Tuning a nanobody against a PWI domain, one step at a time

The target is a PWI domain-containing protein from the alga Polarella glacialis.

Target sequence: MRNLIKQVPTDKKKAFEFEIDWQCVHDHNIIEKKLRPWVKKKVTEFLGNEEQGMIEFIMRKVTAQSKPEGILAELEGFLDDEAENFTLKMWRMLIFEVLRVKAR

Starting nanobody, numbered straight along the chain: QVQLQESGGGSVQAGGSLRLSCVASGSTDHIAIMDWYRQAPGKQRELVAGITRYGNTRYGDFVKGRFTISRDNAKNTVYLQMDSLKPEDTAVYYCAAKVVRDDSDPVTYWGHGTQVTVSS

Here is the predicted structure of the unmutated complex.
Amino acid sequence: MRNLIKQVPTDKKKAFEFEIDWQCVHDHNIIEKKLRPWVKKKVTEFLGNEEQGMIEFIMRKVTAQSKPEGILAELEGFLDDEAENFTLKMWRMLIFEVLRVKAR
Amino acid sequence: QVQLQESGGGSVQAGGSLRLSCVASGSTDHIAIMDWYRQAPGKQRELVAGITRYGNTRYGDFVKGRFTISRDNAKNTVYLQMDSLKPEDTAVYYCAAKVVRDDSDPVTYWGHGTQVTVSS
């Protein structure tokens, strides 16, 4: 049994400090194949509609390899107290997908 | 390019009610969220309530069911019904419009604020 989710930090500080293998993210198209559908779903749930501008803003920040603390700070202006949970879950998904690809 | 005008503030006794209004004008078609914030002297501005264009609402923890945000999209207006008011609700209440466009970063526009005073 390989329960990869147990290897992904649940603590915000540890998750945000996790060293992302960005080459792996790029080579396996993780942002577009995994993150974008999830971000689209979560933005739609929060706003009640598929707000493409918010989705593209988030995707630009992740693609630019922005620090998660910076992404959180930007999202707090729009999502207020929902921003931390959103950003943490997004970052944990990114970590998980990198670990999953490497475990194959 | 969004202008916001708050109204409905004033003075009430503790336990009373007020209804605030915020009318948005200008380039309003990309407003994703309309919010109410408040700021008391010497304190940081804090979220009171927010509503998305599709009706999803959120409230600050201190609200505890006493306030209700609603909207009238045809009038580009959001309302804040404030019931069971307490002296600690005394503040300037600000309307904010959060604009999201495909071709630019998100922007927040602010109203001028309306004073709410709750006396014991």

Every structure and every verdict on binding below was computed by a prediction model; nothing was measured in the lab.

The first step was N56E, in CDR2. In the starting design, the side chain of the binder's Asn56 hydrogen-bonded to the backbone of the target's Glu45 and Phe46. Should N56E be made, recognition of the target is predicted to deteriorate badly. The model found no placement for Glu56 that it could trust. A likely reason is charge: a neutral amide became an acid beside the target's own Glu45. The starting design remained the current lead.

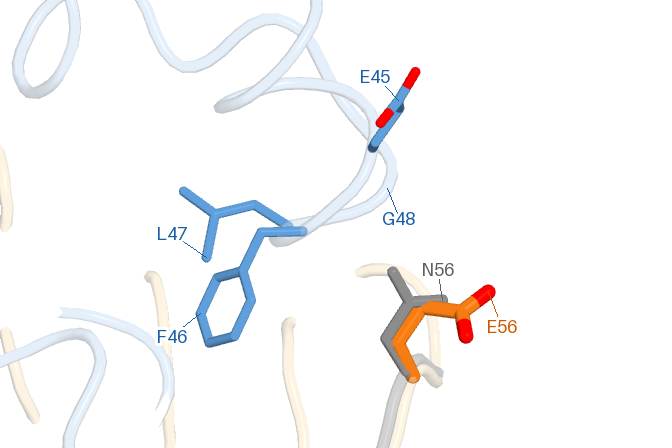
N56E laid onto the earlier design's pose, with the old side chain in gray, the new one in orange and the target's Glu45, Phe46, Leu47 and Gly48 in blue. The close-ups each come from a single predicted structure, whose polar contacts are dashed; the description keeps to bonds found in a majority of the models.

The next step paired two replacements, Y54K/K98A. The binder's Tyr54, in CDR2, lay against the target's Gly48 and Asn49 and hydrogen-bonded to Asn49. Its Lys98, in CDR3, hydrogen-bonded to the backbone of Gly77, sat against Phe78 and formed a salt bridge with Asp80. Now, when it comes to Y54K/K98A, binding to the target is predicted to get far worse. Neither new residue had a reliable position. Alanine has no charge to offer Asp80, which may explain much of the loss, but the pair can't be separated here. The lead stayed as it was.

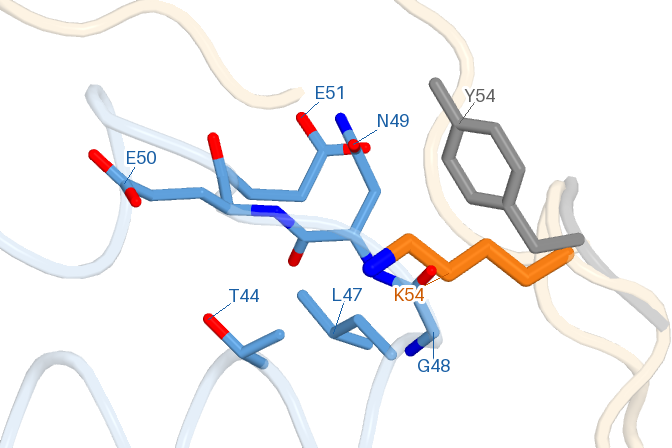
Y54K laid onto the earlier design's pose, near the target's Gly48, Asn49 and Glu51.

Then came R53L/R58F, both in CDR2. The binder's Arg53 made a salt bridge with the target's Glu51, while Arg58 made one with Asp80 and also rested on Phe46. Think of R53L/R58F as a severe downgrade to binding, at least as modelled. No dependable pose emerged for either residue. Both replacements swapped a positive charge for a hydrophobic side chain facing an acid, so two charge pairs were probably given up at once. Neither was kept.

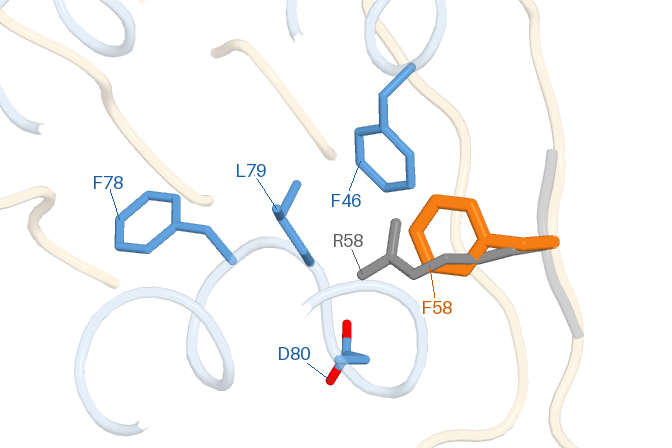
R58F laid onto the earlier design's pose, near the target's Phe46, Phe78, Leu79 and Asp80.

The following step changed Arg58 alone, to isoleucine: R58I. As before, the arginine being replaced paired with the target's Asp80 and touched Phe46. Bearing the R58I substitution, the binder is predicted to bind the target far less strongly. Ile58 could not be placed with confidence. Isoleucine could in principle still touch a phenylalanine, but it cannot pair with an aspartate, so the missing charge is the likelier cause. The starting design was still the lead.

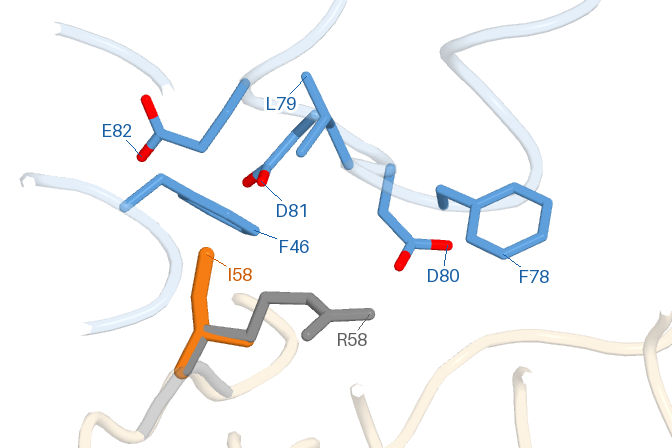
R58I laid onto the earlier design's pose, near the target's Phe46, Phe78 and Asp80.

K98L/D105A changed two CDR3 residues. Lys98 had the contacts already described, with Gly77, Phe78 and Asp80. The binder's Asp105 sat against the target's Phe57 and formed a salt bridge with Arg60. With K98L/D105A, the binder may well bind the target much less avidly, according to the prediction. Neither Leu98 nor Ala105 settled into a trustworthy position. Each replacement removed a charge that had an opposite partner on the target, a plausible reason for the drop, though their shares are unknown. Nothing was carried forward.

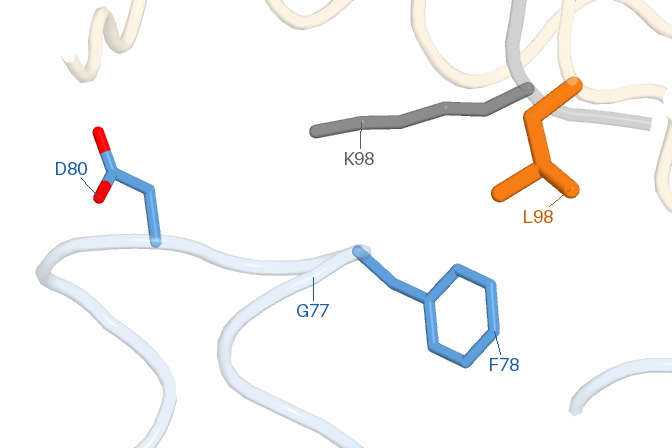
K98L beside the target's Gly77, Phe78 and Asp80.

S104W put a very large side chain where a very small one had been. The binder's Ser104, in CDR3, came only marginally near the target's Arg60. Should S104W be made, recognition of the target will probably deteriorate, though this prediction was less certain than the earlier ones. The model gave no firm position for Trp104. Sheer size may be the trouble, but the contacts do not settle it. The serine stayed.

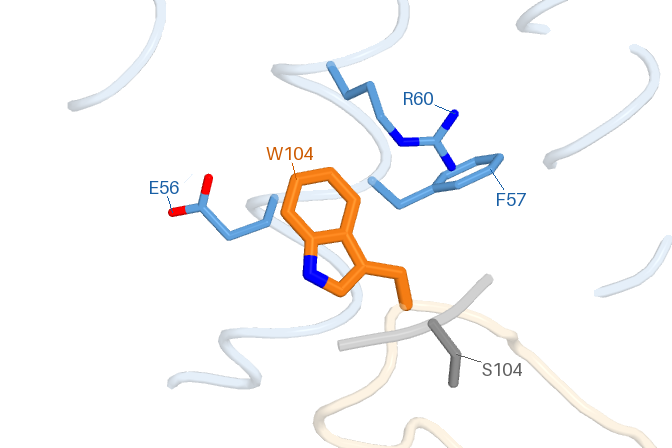
S104W near the target's Glu56, Phe57 and Arg60.

R101K was a gentler change, one positively charged residue for another. The binder's Arg101, in CDR3, had no more than a glancing contact with the target's Gly53. Now, when it comes to R101K, binding to the target is predicted to stay about where it was. Lys101 had the same faint contact with Gly53. With charge retained and so little contact at stake, an even result is unsurprising. The replacement was not adopted.

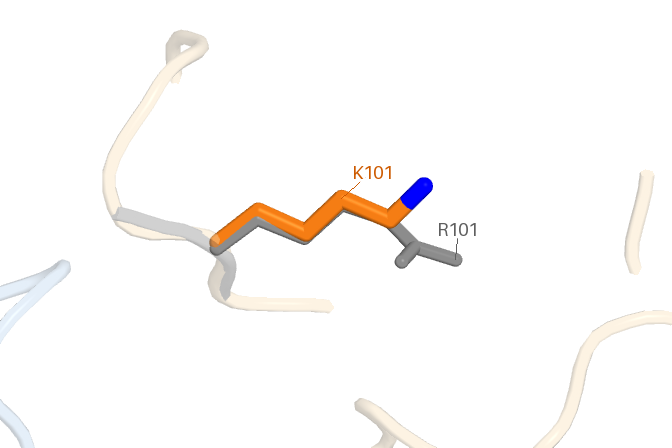
R101K, where no target residue is close enough to be drawn.

R53Y returned to the CDR2 arginine, this time on its own. In the lead, Arg53 held its salt bridge with the target's Glu51. Think of R53Y as a clear downgrade to binding, in the model's estimate. Tyr53 had no well-supported pose. Tyrosine is aromatic and can form hydrogen bonds, but it carries no positive charge to match Glu51, which probably accounts for the loss. Arg53 was retained.

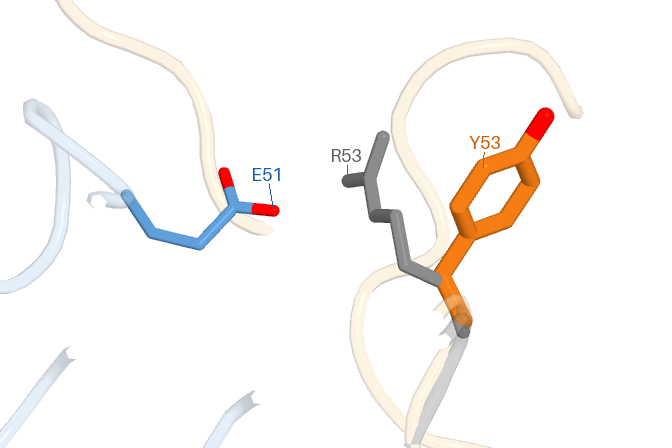
R53Y beside the target's Glu51.

D102E lengthened an acidic side chain in CDR3 without altering its charge. The binder's Asp102 lay against the target's Gln52, and its side chain hydrogen-bonded to the backbone of Gly53. Bearing the D102E substitution, the binder is predicted to bind the target more strongly. Glu102 kept its contact with Gln52 but lost the bond to Gly53. Instead, the backbones of Glu102 and Ser104 each hydrogen-bonded to the target's Arg60, while Asp105 came close to Glu74, a like charge. The added backbone bonds may outweigh the one that was lost. D102E was carried forward, making a new current lead.

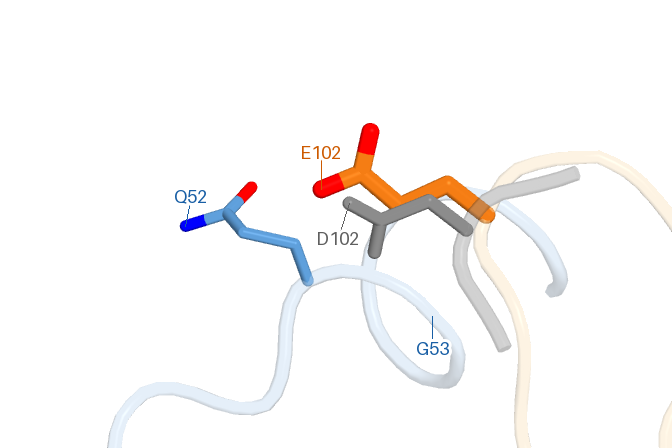
D102E beside the target's Gln52 and Gly53.

Y54F, tried on that new lead, removed only a hydroxyl group. Tyr54 still touched the target's Gly48 and Asn49 and hydrogen-bonded to Asn49. With Y54F, the binder may well bind the target much as before, by the model's reckoning. Phe54 kept its contact with Asn49 but lost the hydrogen bond. Elsewhere, Lys98 gained a hydrogen bond to the backbone of Phe78, and Asp105 was no longer close to Glu74. The tyrosine's hydrogen bond was perhaps worth little, or its loss was offset by these shifts. Tyr54 stayed in the lead.

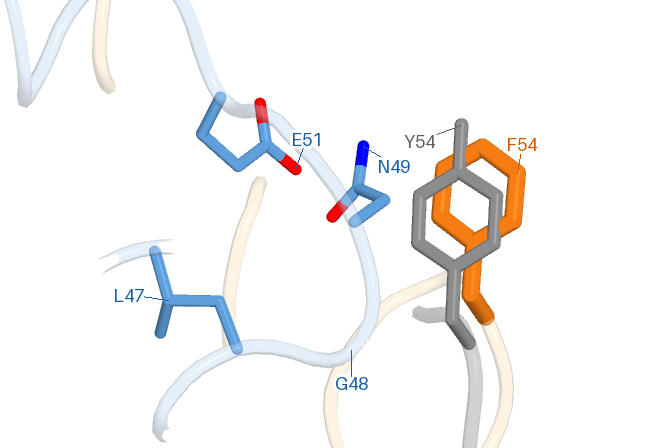
Y54F near the target's Leu47, Gly48, Asn49 and Glu51.

K98L now came up by itself. In the current lead, Lys98 hydrogen-bonded to the backbone of the target's Gly77, touched Gly77 and Phe78, and made its salt bridge with Asp80. Should K98L be made, recognition of the target is predicted to deteriorate sharply. Leu98 had no credible placement. Leucine is hydrophobic enough for Phe78 but has nothing to offer Asp80's charge, the simplest explanation for the fall. Lys98 was kept.

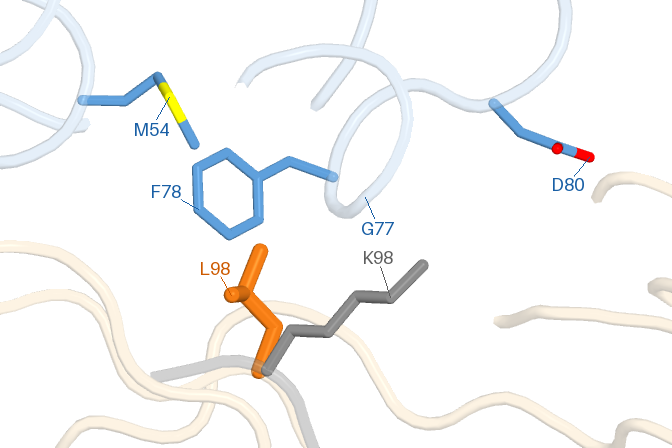
K98L near the target's Met54, Gly77, Phe78 and Asp80.

T52M/Y54P changed two CDR2 positions together. The binder's Thr52 touched the target's Leu47 and hydrogen-bonded to its backbone; Tyr54 had its contacts with Gly48 and Asn49. Now, when it comes to T52M/Y54P, binding to the target is predicted to get better. Met52 rested on both Phe46 and Leu47, and Pro54 still touched Gly48 and Asn49. Several hydrogen bonds disappeared, including those from Asn56 to the backbone of Glu45 and Phe46, and Asp105 again moved out of Glu74's reach. Greater hydrophobic contact from methionine may have more than paid for them, though this step could not separate the two replacements. Both were carried forward into a new lead.

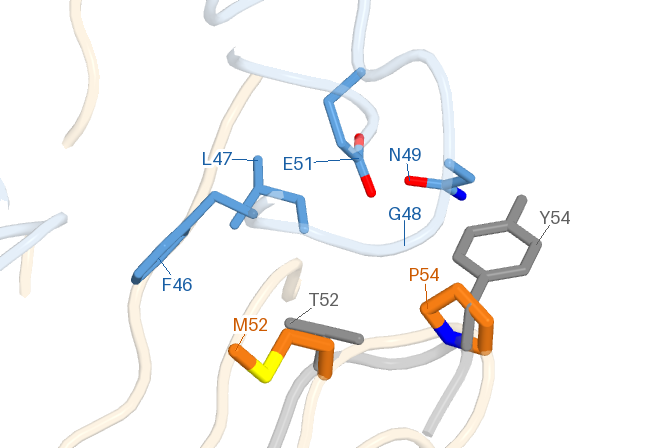
T52M and Y54P near the target's Phe46, Leu47, Gly48 and Asn49.

M52Y then replaced the newly introduced methionine, which lay against the target's Phe46 and Leu47. Think of M52Y as a steep downgrade to binding, as predicted. Oddly, Tyr52 still touched both residues. Lys98 even gained contact with Gly77, while the binder's own Leu47 lost contact with the target's Asp80 and Arg58 lost contact with Phe46. Tyrosine's bulky, rigid ring may suit the spot poorly, but the contacts explain only part of so large a drop. Met52 remained.

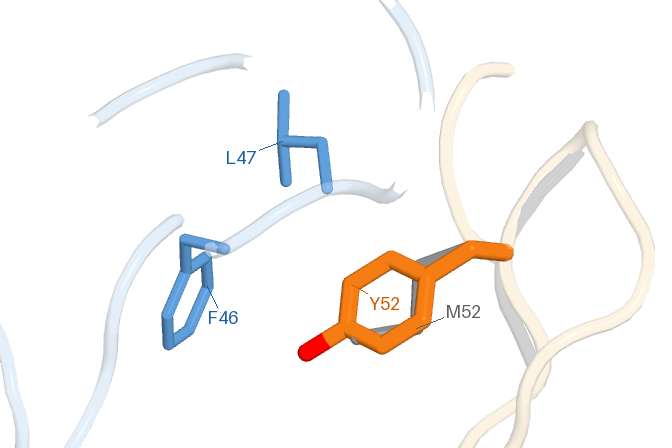
M52Y beside the target's Phe46 and Leu47.

V100L enlarged a hydrophobic residue in CDR3. The binder's Val100 sat against the target's Gly53, Met54 and Phe78. Bearing the V100L substitution, the binder is predicted to bind the target more strongly. Leu100 kept all three contacts and added one with Glu51, although Met52 and Arg58 both lost their contact with Phe46. The slightly larger hydrophobic side chain probably covers more of this surface. V100L was carried forward, and the lead changed again.

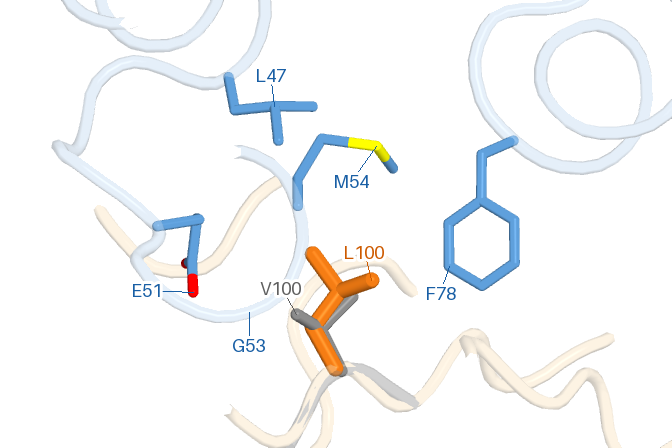
V100L near the target's Glu51, Gly53, Met54 and Phe78.

M52T restored the original threonine at position 52 while leaving every other accepted replacement in place. Met52 was by now in contact with the target's Leu47 only. With M52T, the binder may well bind the target far less avidly, the model predicts. Thr52 touched Leu47 and regained the hydrogen bond to its backbone, and the binder's Ala32 gained contact with Glu51. Arg58, however, lost a hydrogen bond to the backbone of Phe78. Threonine is smaller and more polar than methionine, so lost hydrophobic contact is a reasonable guess. The lead kept Met52.

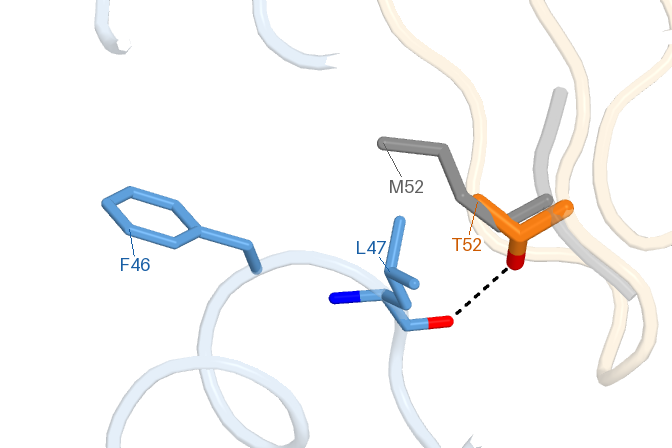
M52T beside the target's Phe46 and Leu47.

N56D/P106R joined a CDR2 replacement to one in CDR3. In this lead, Asn56 only brushed the target's Phe46, Leu47 and Gly48, while the binder's Pro106 lay against Phe57 and Phe78. Should N56D/P106R be made, recognition of the target is predicted to deteriorate greatly. The model trusted no position for either new residue. One replacement added a negative charge near an acidic stretch of the target, and the other put a charged side chain where a nonpolar one had met two aromatic rings. Either could be responsible. Both were dropped.

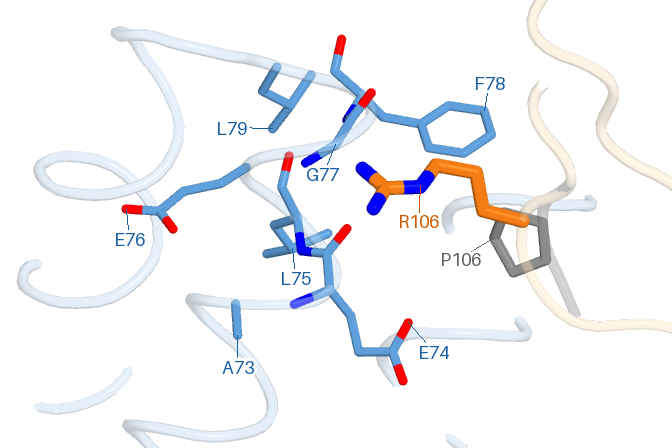
P106R laid onto the earlier design's pose, near the target's Glu74, Gly77, Phe78 and Leu79.

V107Q exchanged a hydrophobic residue for a polar one near the end of CDR3. The binder's Val107 made just a slight contact with the target's Phe78. Now, when it comes to V107Q, binding to the target is predicted to stay roughly where it was. Gln107 grazed Phe78 in the same way. A side chain so little involved probably has little influence on binding. The valine was left in place.

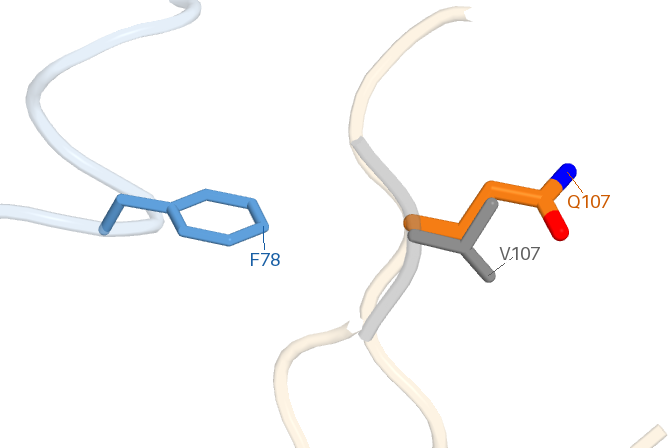
V107Q beside the target's Phe78.

R101Y revisited the CDR3 arginine with its faint contact to the target's Gly53. Think of R101Y as a plain downgrade to binding, again only as predicted. Tyr101 had the same faint contact. Elsewhere, Ile33 gained contact with Phe78, and Asp35 was no longer so close to Asp80, a like charge. None of this explains the loss. One possibility is that a positive charge helps at a distance near this acidic surface, which would also fit the even result with lysine. Arg101 stayed.

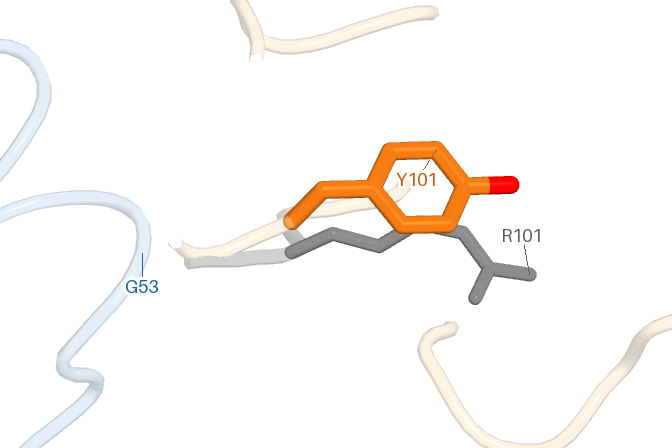
R101Y beside the target's Gly53.

The best design overall therefore carries D102E, T52M, Y54P and V100L. It is predicted to bind far better than the starting nanobody, with moderate confidence in the modelled interface.

Final nanobody: QVQLQESGGGSVQAGGSLRLSCVASGSTDHIAIMDWYRQAPGKQRELVAGIMRPGNTRYGDFVKGRFTISRDNAKNTVYLQMDSLKPEDTAVYYCAAKVLREDSDPVTYWGHGTQVTVSS

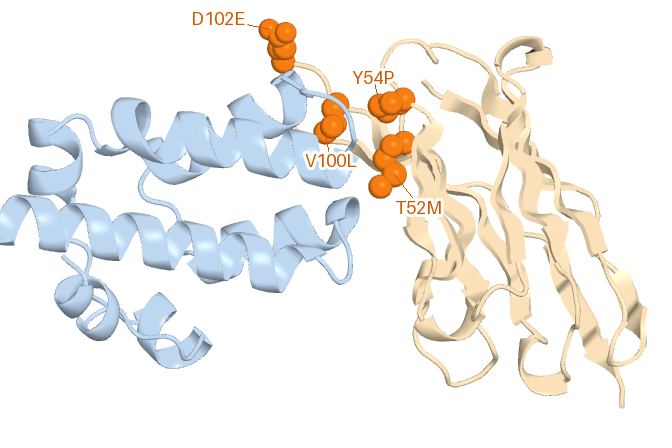
The whole final complex, with the target in pale blue, the binder in pale orange and the side chains that differ from the start as orange spheres.

What does this target want from a binder? First, the predictions favor positive charge opposite its acids. Arg53 faces Glu51, while Arg58 and Lys98 both face Asp80. Each of these three lost ground when replaced alone by an uncharged residue, so they are best left as they are. Arg101 tolerated lysine but not tyrosine, which hints that charge matters there too, despite the slight contact.

Second, the predictions favor well-fitted hydrophobic side chains. At position 52, methionine against the target's Leu47 did much better than either threonine or tyrosine, so contact alone is not enough. At position 100, leucine improved on valine against Gly53, Met54 and Phe78.

Position 102 favors glutamate over aspartate, with the loop's backbone bonding to Arg60. Position 54 is more forgiving: phenylalanine matched tyrosine, and proline was accepted alongside Met52, though its own contribution was never isolated. Lysine there was tried only together with the loss of Lys98, so its effect is unknown.

The main thing to avoid is negative charge at position 56, near Glu45. Glutamate alone was heavily penalized there, and aspartate fared just as poorly in company with P106R. Keeping Pro106 against Phe57 and Phe78, and Asp105 opposite Arg60, also seems prudent, though both were tested only in pairs. A bulky tryptophan at 104 is probably unhelpful. Position 107, at the edge of the interface, appears to matter little.